The target was a bacterial YCII-related domain-containing protein.

Target sequence: MFVISLTYRVPLDQVEQHFADHMAWVERHYAEGRFLASGRKVPRTGGVILAVGADREEIEAIVAEDPFVLAAVADVGITELQVTRTSPGLEALKG

Starting minibinder sequence: SEEERRVVRIAREIMERLRERFRGRGAPPEELARLERFARQAEDLALKYLEIRGGDISRAIRALGQAVANLFGDEFLDIFEEYAR

The two are predicted to dock like this:
């Protein structure tokens, strides 16, 4: 499982120029089953995506195609975790 | 295609509904400008979502709702649920 952390490098109005392309990229990877959940940070300094069903190399390739990364409007951090504990109903995340 | 024409029409109607909501709450000029920047892209984004979701209009509309929620907050999701039914 991966935590993808995006942090904006530029003012929000410049980030928003790439928003439609970014959201299409997000939706594609949801549809392909690689993105589990995502949201905006509070305060709104970026976003976080929870990804599954891929190895690290595959996740790095996916993230490299993010329009925000390609446009250099966000920095990316990727944390890999092996899920060892969950609440009831989420056991499929363990690995 | 027929699905493409429908999702474009729905996106237009939704953007009109959003404009009404923003005006009704006295949104400042900078927020109105952000809405109009999104509105110029909304139809193309809806068509991309339709394609990604294999022609499923309801899923495309819900995805558009998530994009709006990201930009402007969750308070507008009710509009998208009306059109996604």
């Amino acid at each position: 499982m991966f935590v993808i952390s995006l942090t904006y490098r530029v003012p929000l109005d410049q980030v928003e120029q790439h928003f439609a392309d970014h959201m299409a990229w997000v939706e594609r990877h949801y549809a392909e089953g690689r993105f589990l959940a995502s949201g905006r940070k509070v305060p709104r300094t970026g976003g976080v995506i929870l990804a599954v069903g891929a190895d690290r190399e595959e996740i790095e390739a996916i993230v490299a195609e993010d329009p925000f990364v390609l446009a250099a409007v966000a920095d990316v951090g990727i944390t890999e975790l092996q899920v060892t504990r969950t609440s009831p109903g989420l056991e499929a995340l363990k690995g | 295609s027929e699905e493409e024409r429908r999702v474009v029409r729905i996106a237009r109607e939704i953007m009109e509904r959003l404009r009404e909501r923003f005006r009704g709450r006295g949104a400042p000029p900078e927020e109105l400008a952000r809405l109009e920047r999104f509105a110029r892209q909304a139809e193309d984004l809806a068509l991309k979502y339709l394609e990604i979701r294999g022609g499923d209009i309801s899923r495309a509309i819900r995805a558009l709702g998530q994009a709006v929620a990201n930009l402007f907050g969750d308070e507008f999701l009710d509009i998208f649920e009306e059109y996604a039914r």

Nothing here was measured; every structure and every effect on binding was predicted.

The first variant made the replacements L45R and Y49R in helix 2 of the starting binder, and in the model it appeared worse at binding the target. L45 had packed against target A20, and Y49 against target M23 and E27. The variant could not be placed reliably, perhaps because charged arginines suited the nonpolar alanine and methionine poorly. The starting design remained the parent, the best design so far and the basis for the next variant.

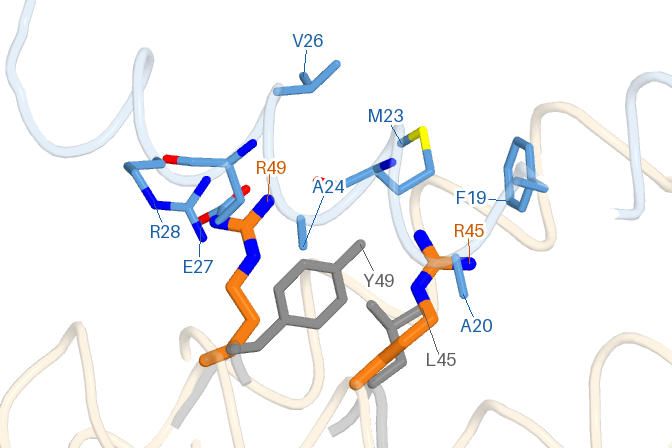
L45R and Y49R laid onto the parent's pose near target A20, M23 and E27, with old side chains gray, new ones orange and target residues blue. These views use one predicted model apiece and draw its polar contacts as dashes; the text follows the consensus of the predictions, so the two can differ.

Modeled next were I52E in helix 2 and L71V in helix 3, which together appeared to impair binding. I52 had rested against target A24, E27 and R28, while L71 had touched target E16 and F19 and made a backbone hydrogen bond to target R44. No dependable complex emerged. Target E27 may have repelled the glutamate, or valine may have lacked leucine's reach.

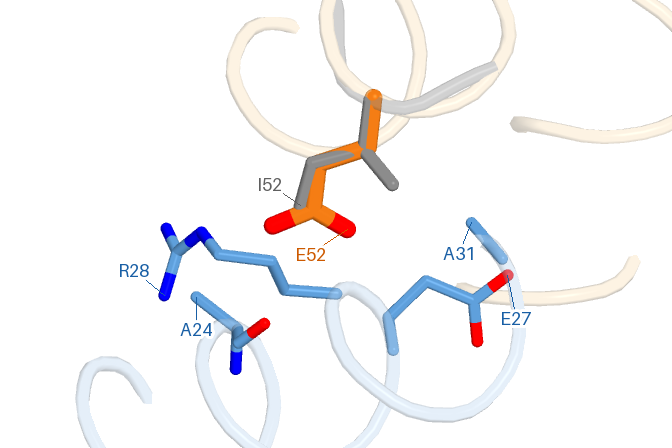
I52E superimposed on the parent's pose, beside target A24, E27, R28 and A31.

Combining E16R in the binder's helix 1 with V68P in helix 3 weakened predicted binding. Neither original residue had a steady contact with the target, yet the binding mode became uncertain. Proline lacks the amide hydrogen that a helix needs, so V68P plausibly distorted the segment carrying the binder's contact residues A67, N70 and L71.

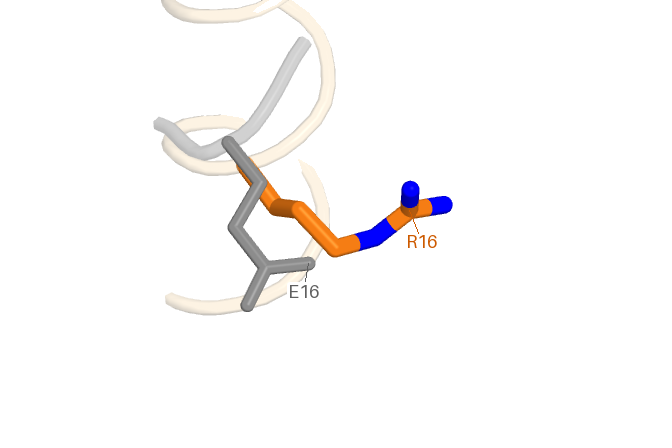
The binder's E16R replacement, with no target residue near enough to draw.

With I52K in helix 2 and A67M in helix 3, the modeled binder appeared worse at binding the target. The contacts of I52 with target A24, E27 and R28, and of A67 with target M23, gave way to an ill-defined arrangement. Lysine may have brought positive charge too near target R28, and methionine may have overfilled the alanine's space; the two effects could not be separated.

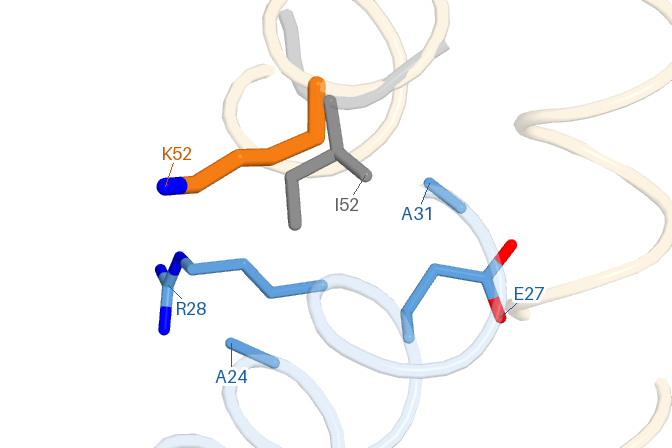
I52K overlaid on the parent's pose, with target A24, E27, R28 and A31.

The single replacement A63G in helix 3 was then modeled, and it appeared to impair binding. A63 had lain against target E27, whereas the glycine variant found no convincing position. Glycine removes a methyl group and makes a helix more flexible, and either change could have accounted for the loss.

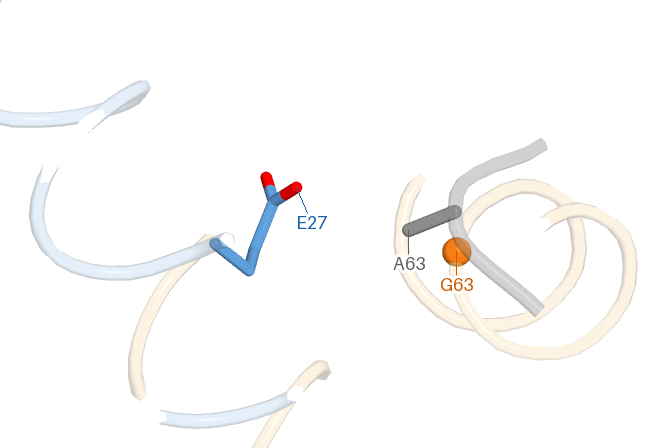
A63G beside target E27.

R53F in helix 2, paired with A67N in helix 3, weakened binding in the prediction. R53 had formed a salt bridge with target E27 and touched target A31, and A67 had met target M23. The new contacts could not be established, but phenylalanine could not have kept the salt bridge, and asparagine put a polar amide where a nonpolar contact had been. Either might have been costly.

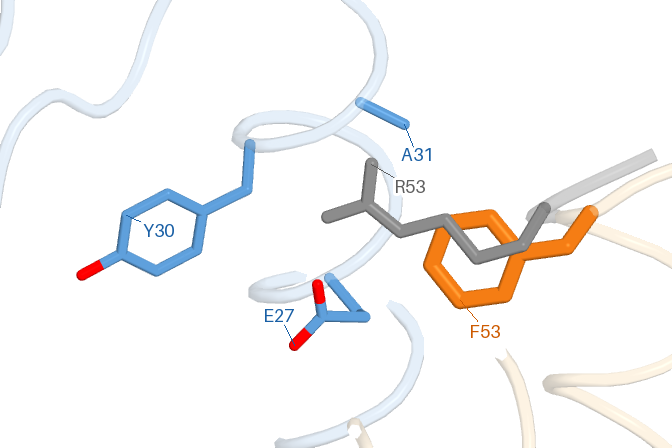
R53F near target E27, Y30 and A31.

In the model, L45V in helix 2 appeared to leave the binder worse at binding the target. Leucine had reached target A20; with valine, the binder's placement was doubtful. Nonpolar character alone was apparently insufficient, possibly because valine is shorter and its branching next to the backbone is less favorable in a helix.

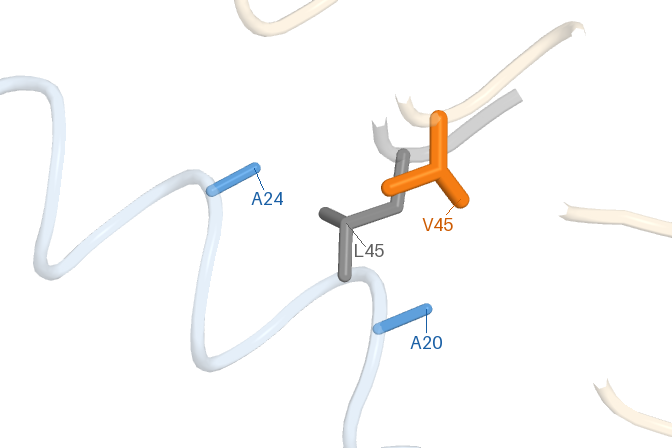
L45V with target A20 and A24.

The next variant modeled was L71R in helix 3, which appeared to impair binding. Leucine had packed against target E16 and F19, and the arginine variant yielded no trustworthy bound structure. Although arginine could in principle pair with target E16, it may have been a poor partner for the ring of target F19 and the positive charge of target R44.

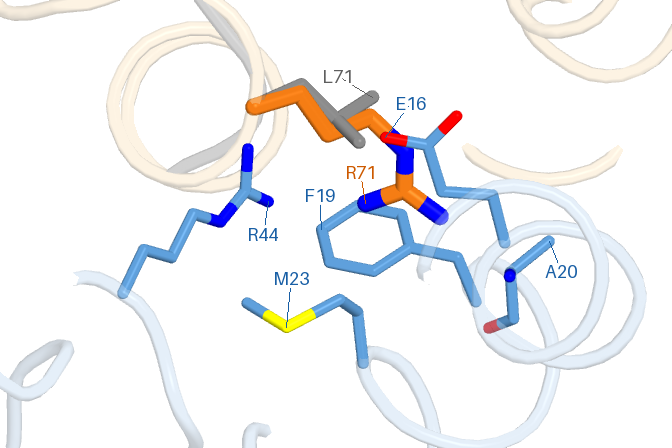
L71R laid onto the parent's pose among target E16, F19, M23 and R44.

R59A and N70M, both in helix 3, strengthened predicted binding. Position 59 had no steady target contact before or after. N70 had touched target F19 and made a backbone hydrogen bond to target R40. M70 kept that bond, added a backbone hydrogen bond to target R44 and packed against R40. A flexible, nonpolar methionine may have suited the hydrocarbon stretch of that arginine, although neither replacement was tested alone and R59A could have acted indirectly. This variant became the parent.

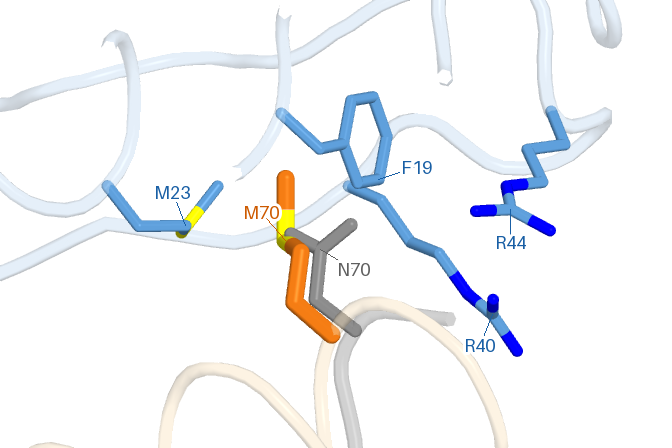
N70M with target F19, M23, R40 and R44.

On this new parent, A63V in helix 3 appeared to leave the modeled binder worse at binding. Alanine had sat against target E27, but valine gave no well-defined complex. Since glycine had also lost ground here, the position seemed to call for a small side chain that favors a helix.

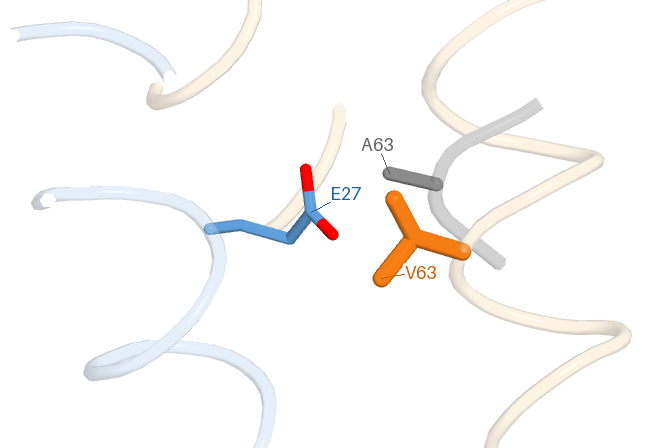
A63V beside target E27.

R34K and Y49R, both in helix 2, were modeled together and appeared to impair binding severely. R34 had formed a salt bridge with target E16 while lying near the like charge of target R44, and Y49 had covered target M23 and E27. The variant's orientation was unresolved. Lysine preserved the charge at position 34, making loss of the ring at 49 the likelier cause, though this pair could not prove it.

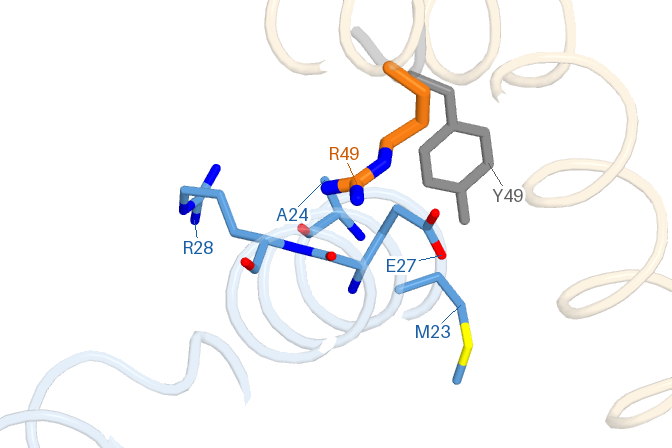
Y49R superimposed on the parent's pose, near target M23, A24, E27 and R28.

K48R in helix 2 left predicted binding essentially unchanged. Lysine and arginine each formed a salt bridge with target D21, suggesting that either long, positive side chain could serve. The parent kept K48.

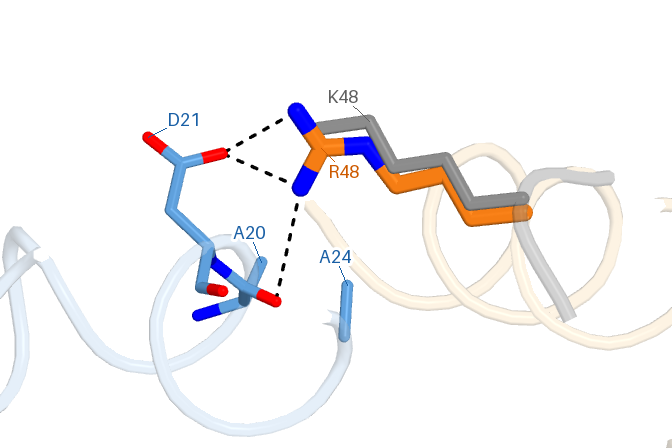
K48R with target A20, D21 and A24.

In the model, Y49H in helix 2 appeared to leave the binder far worse at binding the target. Tyrosine had packed against target M23 and E27, whereas the histidine variant could not be positioned with any certainty. Histidine is aromatic too, but its smaller, more polar ring probably made a poor substitute against the methionine.

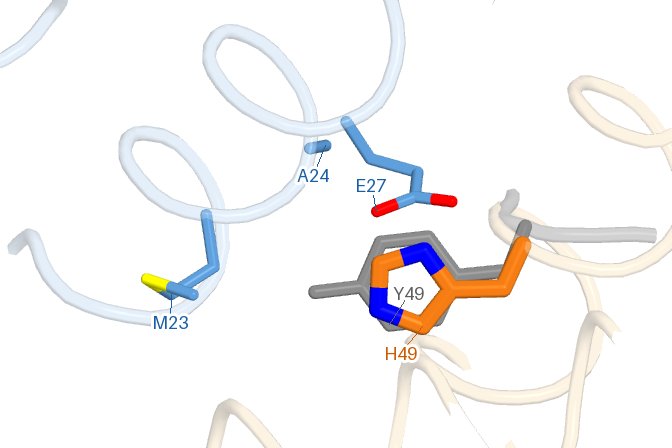
Y49H near target M23, A24 and E27.

Y49F was modeled at the same position, and it appeared to enhance binding greatly. Phenylalanine met target M23 and E27 just as tyrosine had, so the contacts alone did not explain the gain. One inference was that tyrosine's hydroxyl paid a penalty for leaving water while its ring supplied the useful packing. A preference for a nonpolar ring also fitted the histidine and arginine variants. Y49F joined R59A and N70M in the parent.

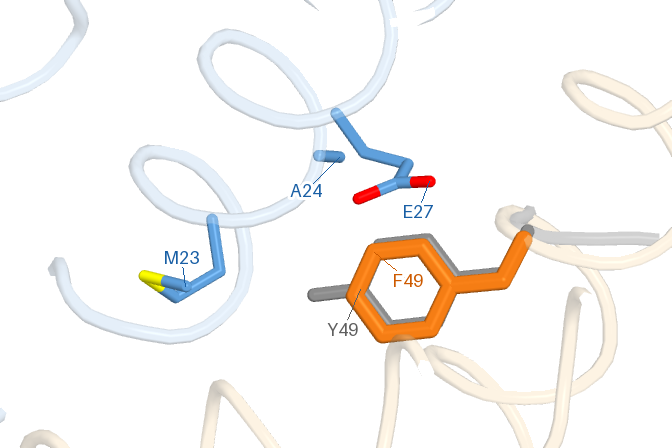
Y49F near target M23, A24 and E27.

R53Y in helix 2 together with M70W in helix 3 weakened computed binding. Y53 retained the contact with target A31 but exchanged the salt bridge to target E27 for a hydrogen bond and packing. In the current parent, M70 lay against target F19, M23, G39 and R40, with a backbone hydrogen bond to target R44. W70 lost M23, kept the rest, and added contact with target G47 and a backbone hydrogen bond to R40. Elsewhere, target A24 lost contact with binder I52 and met binder L45 and K48 instead. The missing salt bridge, or a shift caused by the bulky tryptophan, may have outweighed the new contacts.

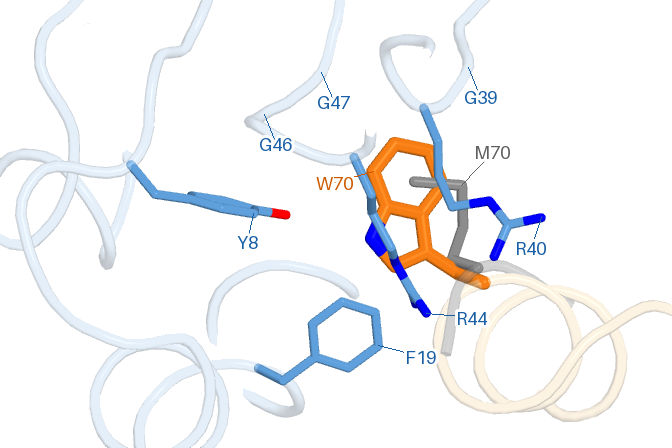
M70W among target F19, G39, R40, R44 and G47.

In the model, E3R in helix 1 appeared to leave the binder no better or worse at binding. Neither side chain made a lasting contact with the target, which probably explained why reversing the charge mattered so little. The replacement was not kept.

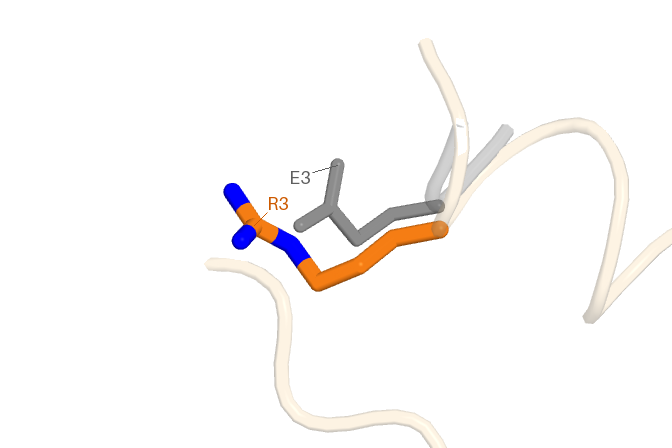
The binder's E3R replacement, with no target residue close enough to show.

Q66H in helix 3, when modeled, appeared to leave binding about the same. Glutamine had only grazed target M23, and histidine packed against it. The fuller contact brought no evident benefit, and the parent was retained.

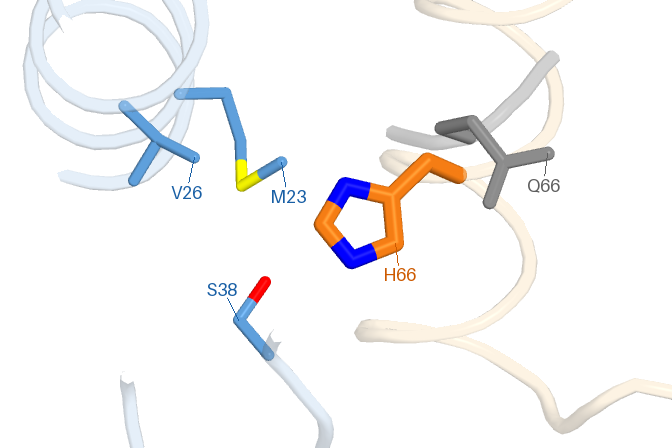
Q66H with target M23, V26 and S38.

The best design overall carried Y49F, R59A and N70M. It was predicted to bind far better than the starting design, and its interface was modeled with confidence.

Final sequence: SEEERRVVRIAREIMERLRERFRGRGAPPEELARLERFARQAEDLALKFLEIRGGDISAAIRALGQAVAMLFGDEFLDIFEEYAR

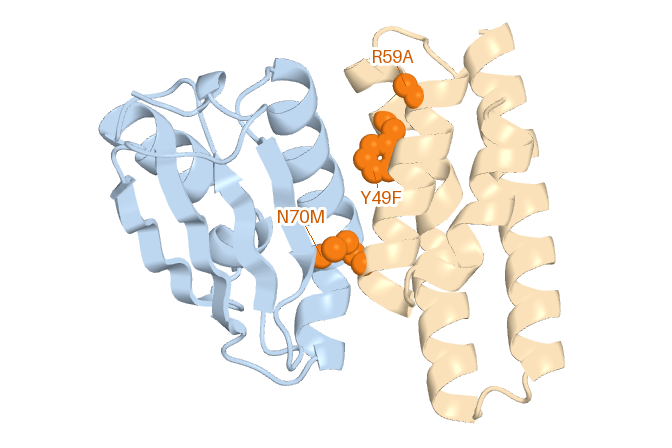
The final complex, with the target pale blue, the binder pale orange and side chains that differ from the start as orange spheres.

The predictions favored a largely nonpolar face on binder helices 2 and 3. The clearest preference was for phenylalanine at 49, against target M23 and E27. Around it, they favored keeping L45 against target A20, I52 against target A24, E27 and R28, and L71 against target E16 and F19. Small alanines suited 63 and 67, and methionine at 70 spanned target F19, M23, G39 and R40. Positive side chains at 34, 48 and 53 paired with target E16, D21 and E27, respectively. The evidence for positions 34, 52, 53, 67 and 70 came only from paired replacements and was therefore less certain.

The predictions disfavored charged or more polar residues in the nonpolar face, valine at 45, and either glycine or valine at 63. Variants that put proline in helix 3 or gave up R53 for an aromatic residue, including the one with tryptophan at 70, were also predicted to bind less well.